# A helical minibinder on an ABM domain-containing protein

The starting design was an 84-residue minibinder that laid its second and third helices across a largely helical face of its target, an ABM domain-containing protein. All structures and effects on binding were computed, not measured.

Target sequence: MTTPPKPLSLYAFLRPRPERADEVRRILTSFVEPTRQEEGNLQYHLHEHEDGRFFLYEVWRSQEDLDRHNALPHLRAFLDHLPEYLEGSPEGYFDTMLSPYPGSAAEGS

Starting design: MRKLTKEEKELIFEILDLAEEKYPDKEYKEFFKALRELLNEDDGILQYIALFAFYALFKKTIEDEKAEKILGEILEDMGKDNFQ

The two are predicted to dock like this:
Amino acid sequence: MTTPPKPLSLYAFLRPRPERADEVRRILTSFVEPTRQEEGNLQYHLHEHEDGRFFLYEVWRSQEDLDRHNALPHLRAFLDHLPEYLEGSPEGYFDTMLSPYPGSAAEGS
Amino acid sequence: MRKLTKEEKELIFEILDLAEEKYPDKEYKEFFKALRELLNEDDGILQYIALFAFYALFKKTIEDEKAEKILGEILEDMGKDNFQ
């Protein structure tokens, strides 16, 4: 029996162009439920910060699962057009989760 | 990306109405609201994003083979120049 691969946790910060902020909110909201149903998605939480940025906190079972997610057509339709929606580039950080919530799918990783 | 036709939107909204009746949970309320708003945009990319997000959830959660086929055919036609 091999040690299971460690889950990936990441933060993604997106600053919408002010004139597109409602559209970006709707796009990101539409991603939440389908993403949570993906086999490799362990956590997916959308936040809106008071300065207008959106934050996504994500935990994925593996890099392969995240890559598969990012290849989905609705994701590509957004990701391939980011300059039309966002000011600047998204900020993304990959992190090691030190304190997973007990009983969650991320526990034991 | 081409826009949805009036007939396609009418059919999609009928399918959405049935799906929303089946899943009245509070957790899905914002999802369905976002989908309807995006589908009503005069922008084929936004419409495609919403329809594919719905289709992705539909295949995993909502069992209706006729509706699934209809949505898949519309998406295939919309995406043939951008994602094939």

Binder helix 2 followed the target from R26 to P34. Helix 3 set I49 among target I27, F31, A77 and F78, and L57 against target E33, P34 and Q37. Below, residues belong to the binder unless assigned to the target. Each candidate was made from the running best and compared with it.

## The two contact helices

The first candidate combined F31→W with I45→Y and was predicted to bind much more weakly. F31 had rested on target S30, E33 and P34, and I45 on target H81. The larger rings may have crowded the interface, but the complex could not be modelled reliably.

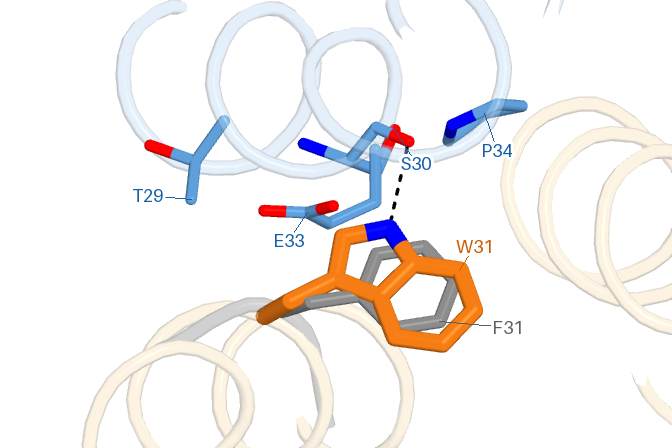
F31→W beside target T29, S30, E33 and P34, with the old side chain gray, the new one orange and target residues blue. In every panel, a dashed line is a polar contact in that particular model; only those that persist from model to model count as bonds in the text.

F31→T with F52→Y raised predicted affinity and became the running best. The small, polar threonine gave up target P34 but hydrogen-bonded to the target backbone at T29 and E33, while A34 and L35 gained contact with target S30. Y52 kept the old ring's partners, target P73 and H74. Closer seating of helix 2 may have helped, although neither mutation was tested alone.

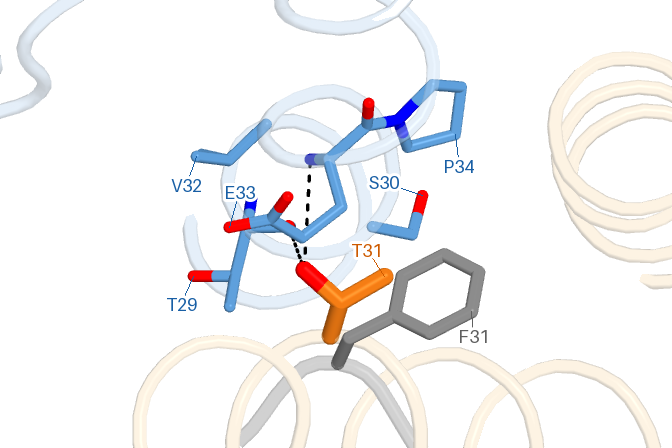
F31→T with target T29, S30, E33 and P34.

Y48→A with A53→L was strongly disfavored by the calculation. Y48 had covered target A77, and A53 had sat against target F31 and H74. No dependable binding mode emerged; either removing the ring or enlarging a closely fitted alanine could have been responsible.

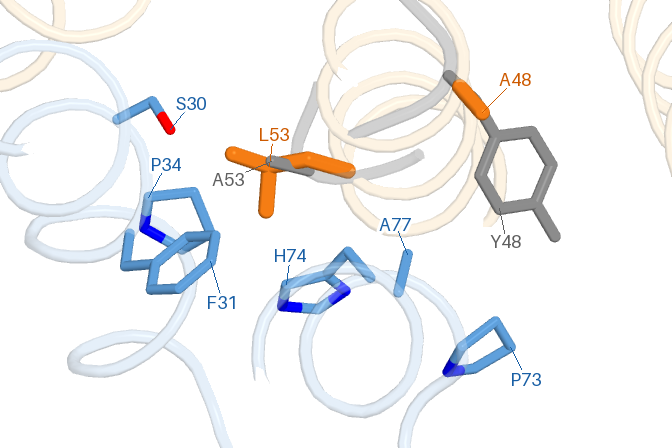
Y48→A and A53→L with target F31, P73, H74 and A77.

L35→R was expected to reduce affinity sharply. Leucine had packed against target S30, whereas arginine only grazed target S30 and P34, and T31 lost its hydrogen bonds to the target backbone. The long, charged side chain probably unsettled helix 2.

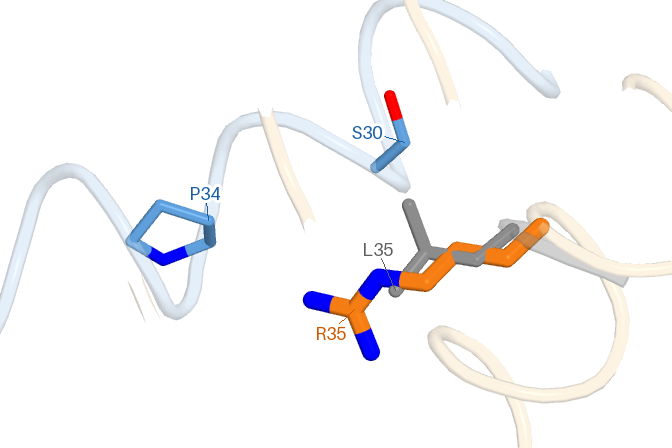
L35→R near target S30 and P34.

With A53→W and T61→N, predicted affinity was far lower. Tryptophan replaced the methyl group facing target F31 and H74, and asparagine replaced a threonine touching target Q37. The binder could not be placed with confidence. As with leucine, crowding at position 53 was plausible, though unproven.

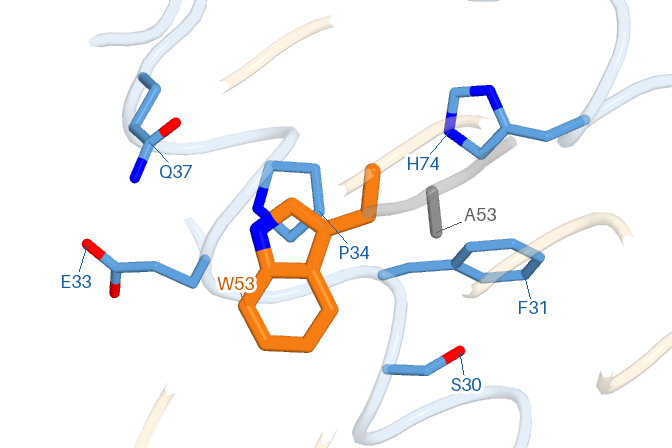
A53→W among target S30, F31, P34 and H74.

A56→G was predicted to be deleterious. Alanine's light touch on target P34 and H74 disappeared, as did the contact between L46 and target E23. Glycine also tends to destabilize helices, which may have mattered more than the lost touch.

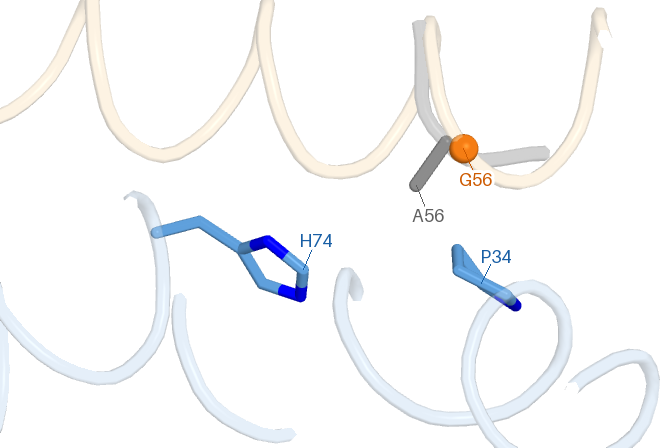
A56→G near target P34 and H74.

## The target helix from P73 to H81

N82→Y was predicted to bind more tightly and was carried forward. Asparagine, in helix 4, had made no lasting contact. Tyrosine both lay against target H81 and hydrogen-bonded to it, while neighboring F83 gained target P73. A longer, aromatic side chain with a polar tip apparently suited this histidine.

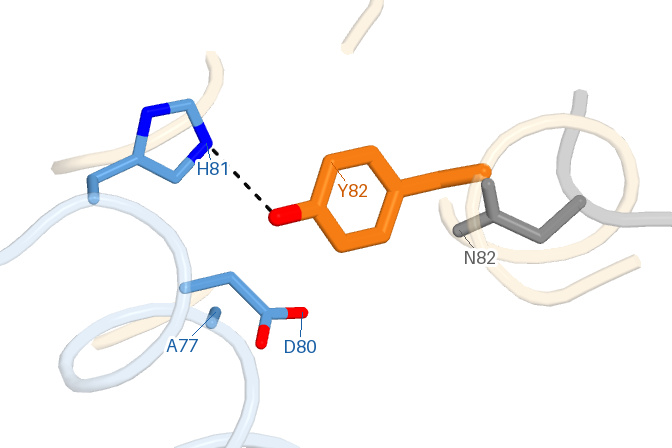
N82→Y with target A77, D80 and H81.

T31→F with Y52→S was predicted to be neutral and was not kept. Phenylalanine regained target P34 but lost the hydrogen bond to the backbone of target T29, and A34 and L35 left target S30. Serine traded contact with target P73 for a hydrogen bond to the backbone of target H74. Opposing effects may have cancelled.

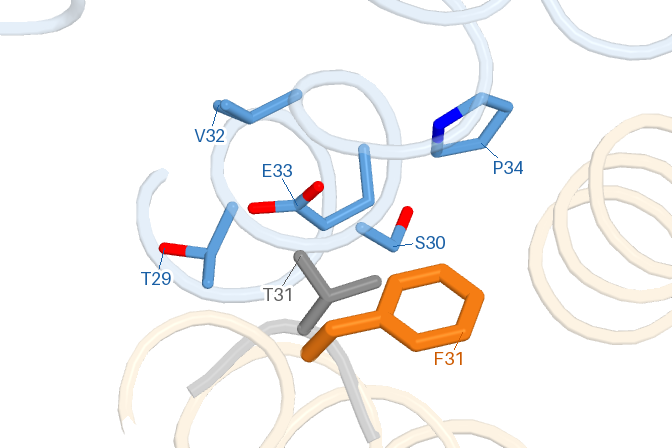
T31→F beside target T29, S30, E33 and P34.

Y48→F with Y52→S was favored by the calculation and became the running best. F48 held target P73 and A77 without tyrosine's hydroxyl, while S52 hydrogen-bonded to the backbone and side chain of target H74. These bonds, now with T31 retained, offered a likely explanation, but F48 may also have contributed.

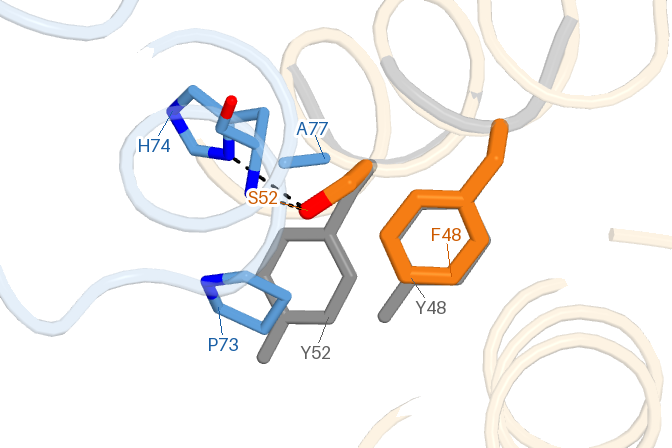
Y48→F and Y52→S with target P73, H74 and A77.

## Nonpolar side chains along helices 2 and 3

The L57→E candidate was predicted to bind far more weakly. Leucine had spanned target E33, P34 and Q37. Of these, glutamate kept only the proline, and it approached target E38; T61 also lost target Q37. Poorer packing, compounded by charge repulsion, was the likely cause.

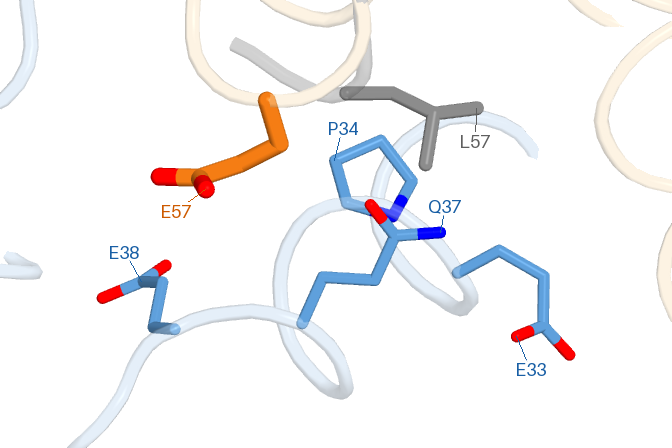
L57→E with target E33, P34, Q37 and E38.

Together, L35→E and F48→E were expected to reduce affinity greatly. E35 still met target S30, but E48 lost target P73 and scarcely reached target A77, and the hydrogen bonds from S52 to target H74 vanished. A carboxylate is a poor partner for proline and alanine, though the charge at position 35 may have shared the blame.

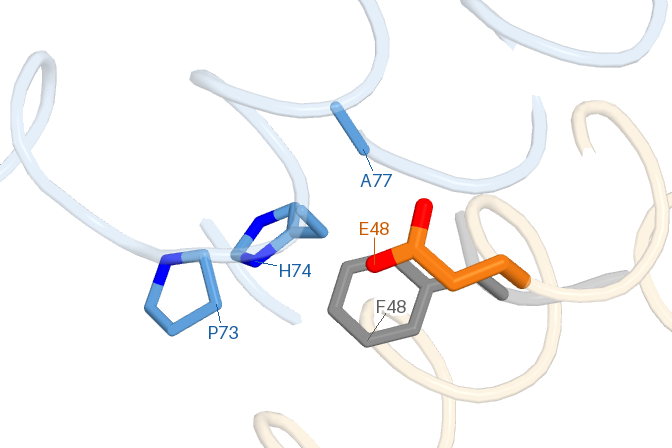
F48→E beside target P73, H74 and A77.

I45→E left predicted affinity about the same and was not retained. Glutamate preserved the packing against target H81 and added hydrogen bonds to target H81 and Y85, but lay near the like charge of target E84. Y82 exchanged its hydrogen bond to target H81 for one to target R76. Gains and losses seemed to balance.

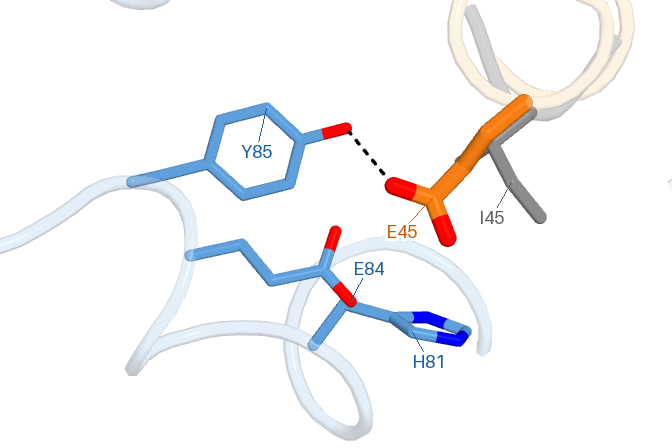
I45→E with target H81, E84 and Y85.

The calculation strongly disfavored L35→H with L38→Y. Histidine stayed on target S30, adding a hydrogen bond to its backbone, and tyrosine stayed on target R26 and I27. However, A34 lost target R26 and I49 lost target I27, suggesting that the rings disturbed their neighbors' fit.

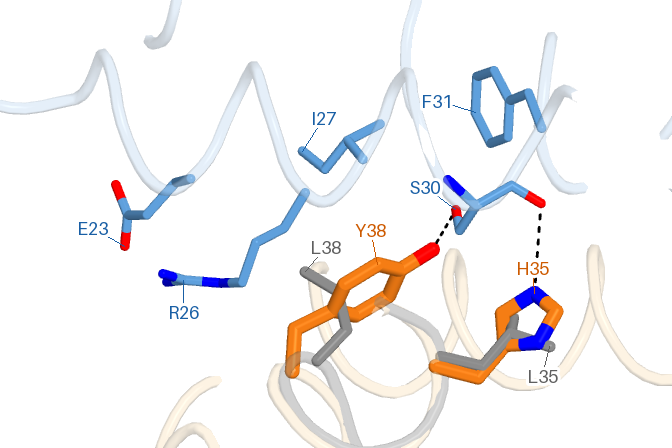
L35→H and L38→Y with target R26, I27 and S30.

## Around target E33 and Q37, and the central patch

E27→S with L35→I was predicted to be neutral, leaving the running best unchanged. Serine hydrogen-bonded to target E33, which glutamate had only brushed, while A53 lost target F31. Isoleucine maintained contact with target S30, consistent with a preference for aliphatic side chains at position 35.

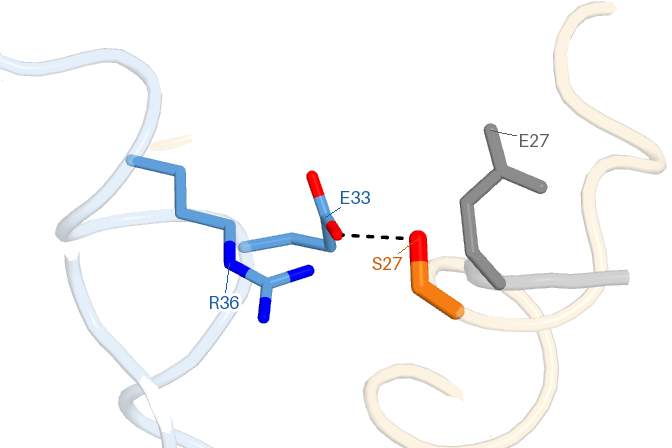
E27→S near target E33 and R36.

T61→V made little difference to predicted affinity and was set aside. Valine, similar in shape to threonine, also leaned on target Q37, so the hydroxyl appeared dispensable.

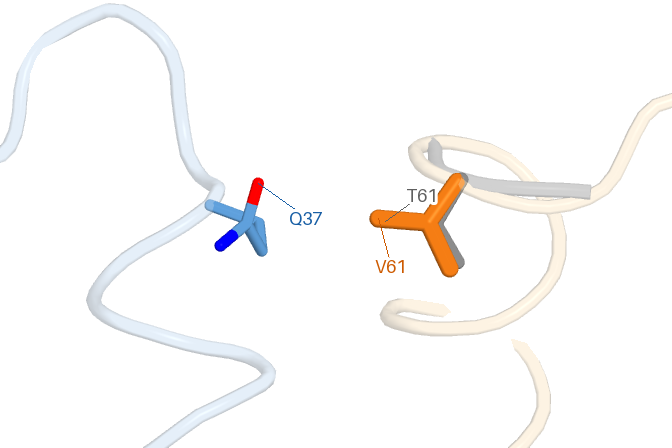
T61→V beside target Q37.

The candidate with T31→F and S52→D was predicted to bind about as tightly as the running best, which stood. Aspartate preserved the hydrogen bonds to target H74 and added contact with target P73. Phenylalanine again exchanged hydrogen bonds to the target backbone for contact with target P34, so threonine was not essential in this combination.

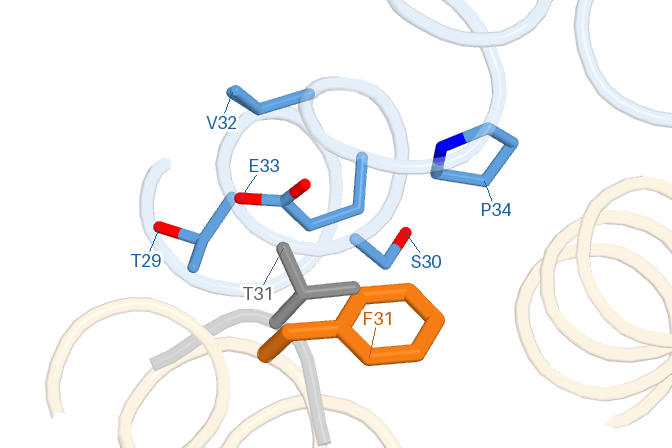
T31→F with target T29, S30, E33 and P34.

E41→D with L57→Q was predicted to be highly deleterious. Loop residue 41 remained an acid near target E23. Glutamine lost leucine's contacts with target E33 and Q37, and Y28 and T61 also lost interactions with that target glutamine. The resemblance to L57→E suggested that polarity at position 57 was costly even without charge, although D41 could not be excluded.

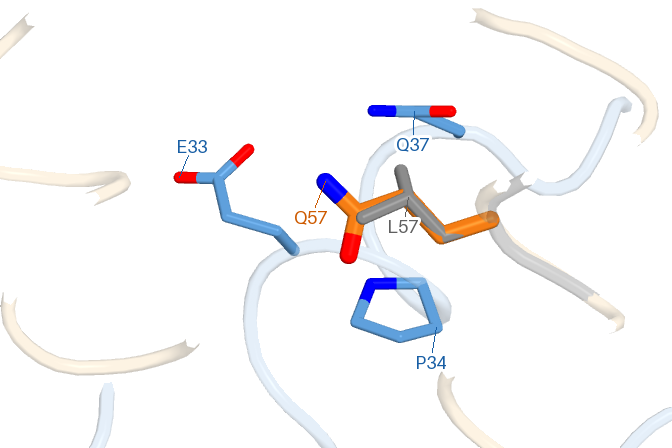
L57→Q with target E33, P34 and Q37.

I49→L with L57→F was expected to leave affinity essentially unchanged and was not adopted. Leucine remained among target I27, A77 and F78, exchanging target F31 for target H74. F57 kept target E33, P34 and Q37. Both sites apparently accepted another hydrophobic shape.

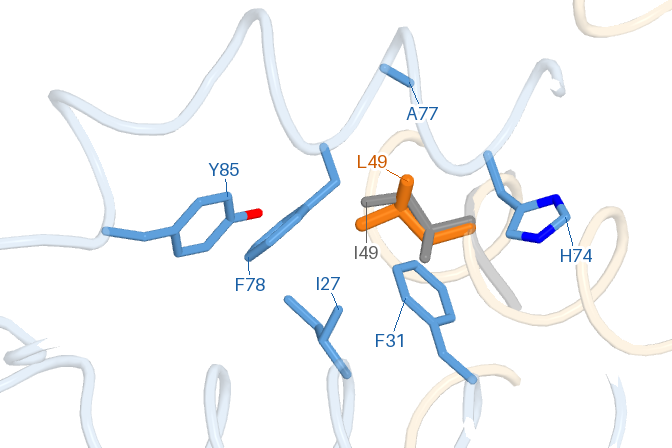
I49→L among target I27, F31, H74, A77 and F78.

## The interface as a whole

The best design overall carried F31→T, Y48→F, F52→S and N82→Y, and was predicted to bind much more tightly than the start.

Final design: MRKLTKEEKELIFEILDLAEEKYPDKEYKETFKALRELLNEDDGILQFIALSAFYALFKKTIEDEKAEKILGEILEDMGKDYFQ

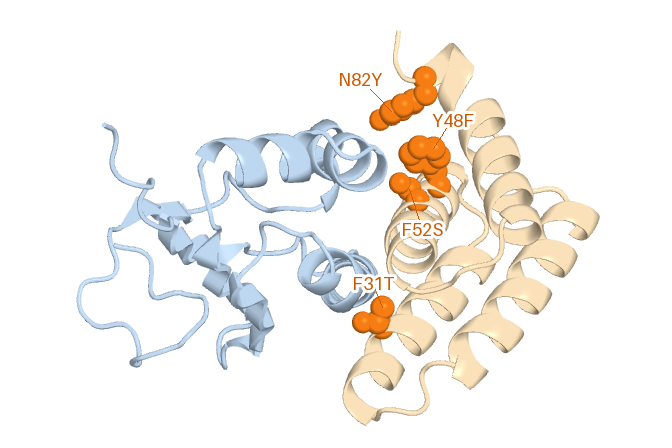
The final complex, with the target pale blue, the binder pale orange and side chains that differ from the start as orange spheres.

The predictions favored hydrophobic packing bordered by well-placed hydrogen bonds. L38, L46 and I49 gathered around target I27, F48 covered target P73 and A77, and leucine or phenylalanine at position 57 spanned target E33, P34 and Q37. Favored polar partners were threonine at position 31 for the target backbone, a short hydrogen-bonding residue at 52 for target H74, and tyrosine at 82 for target H81; only the last was isolated as a gain. E37 formed a salt bridge with target R26 but was never varied.

The calculations also favored keeping position 35 aliphatic and retaining alanine at 53 and 56, while positions 45 and 61 tolerated a change in polarity. They argued against arginine at 35, glycine at 56 and polar residues at 57, and, on evidence from paired mutations only, against adding bulk at 53 or removing the ring at 48.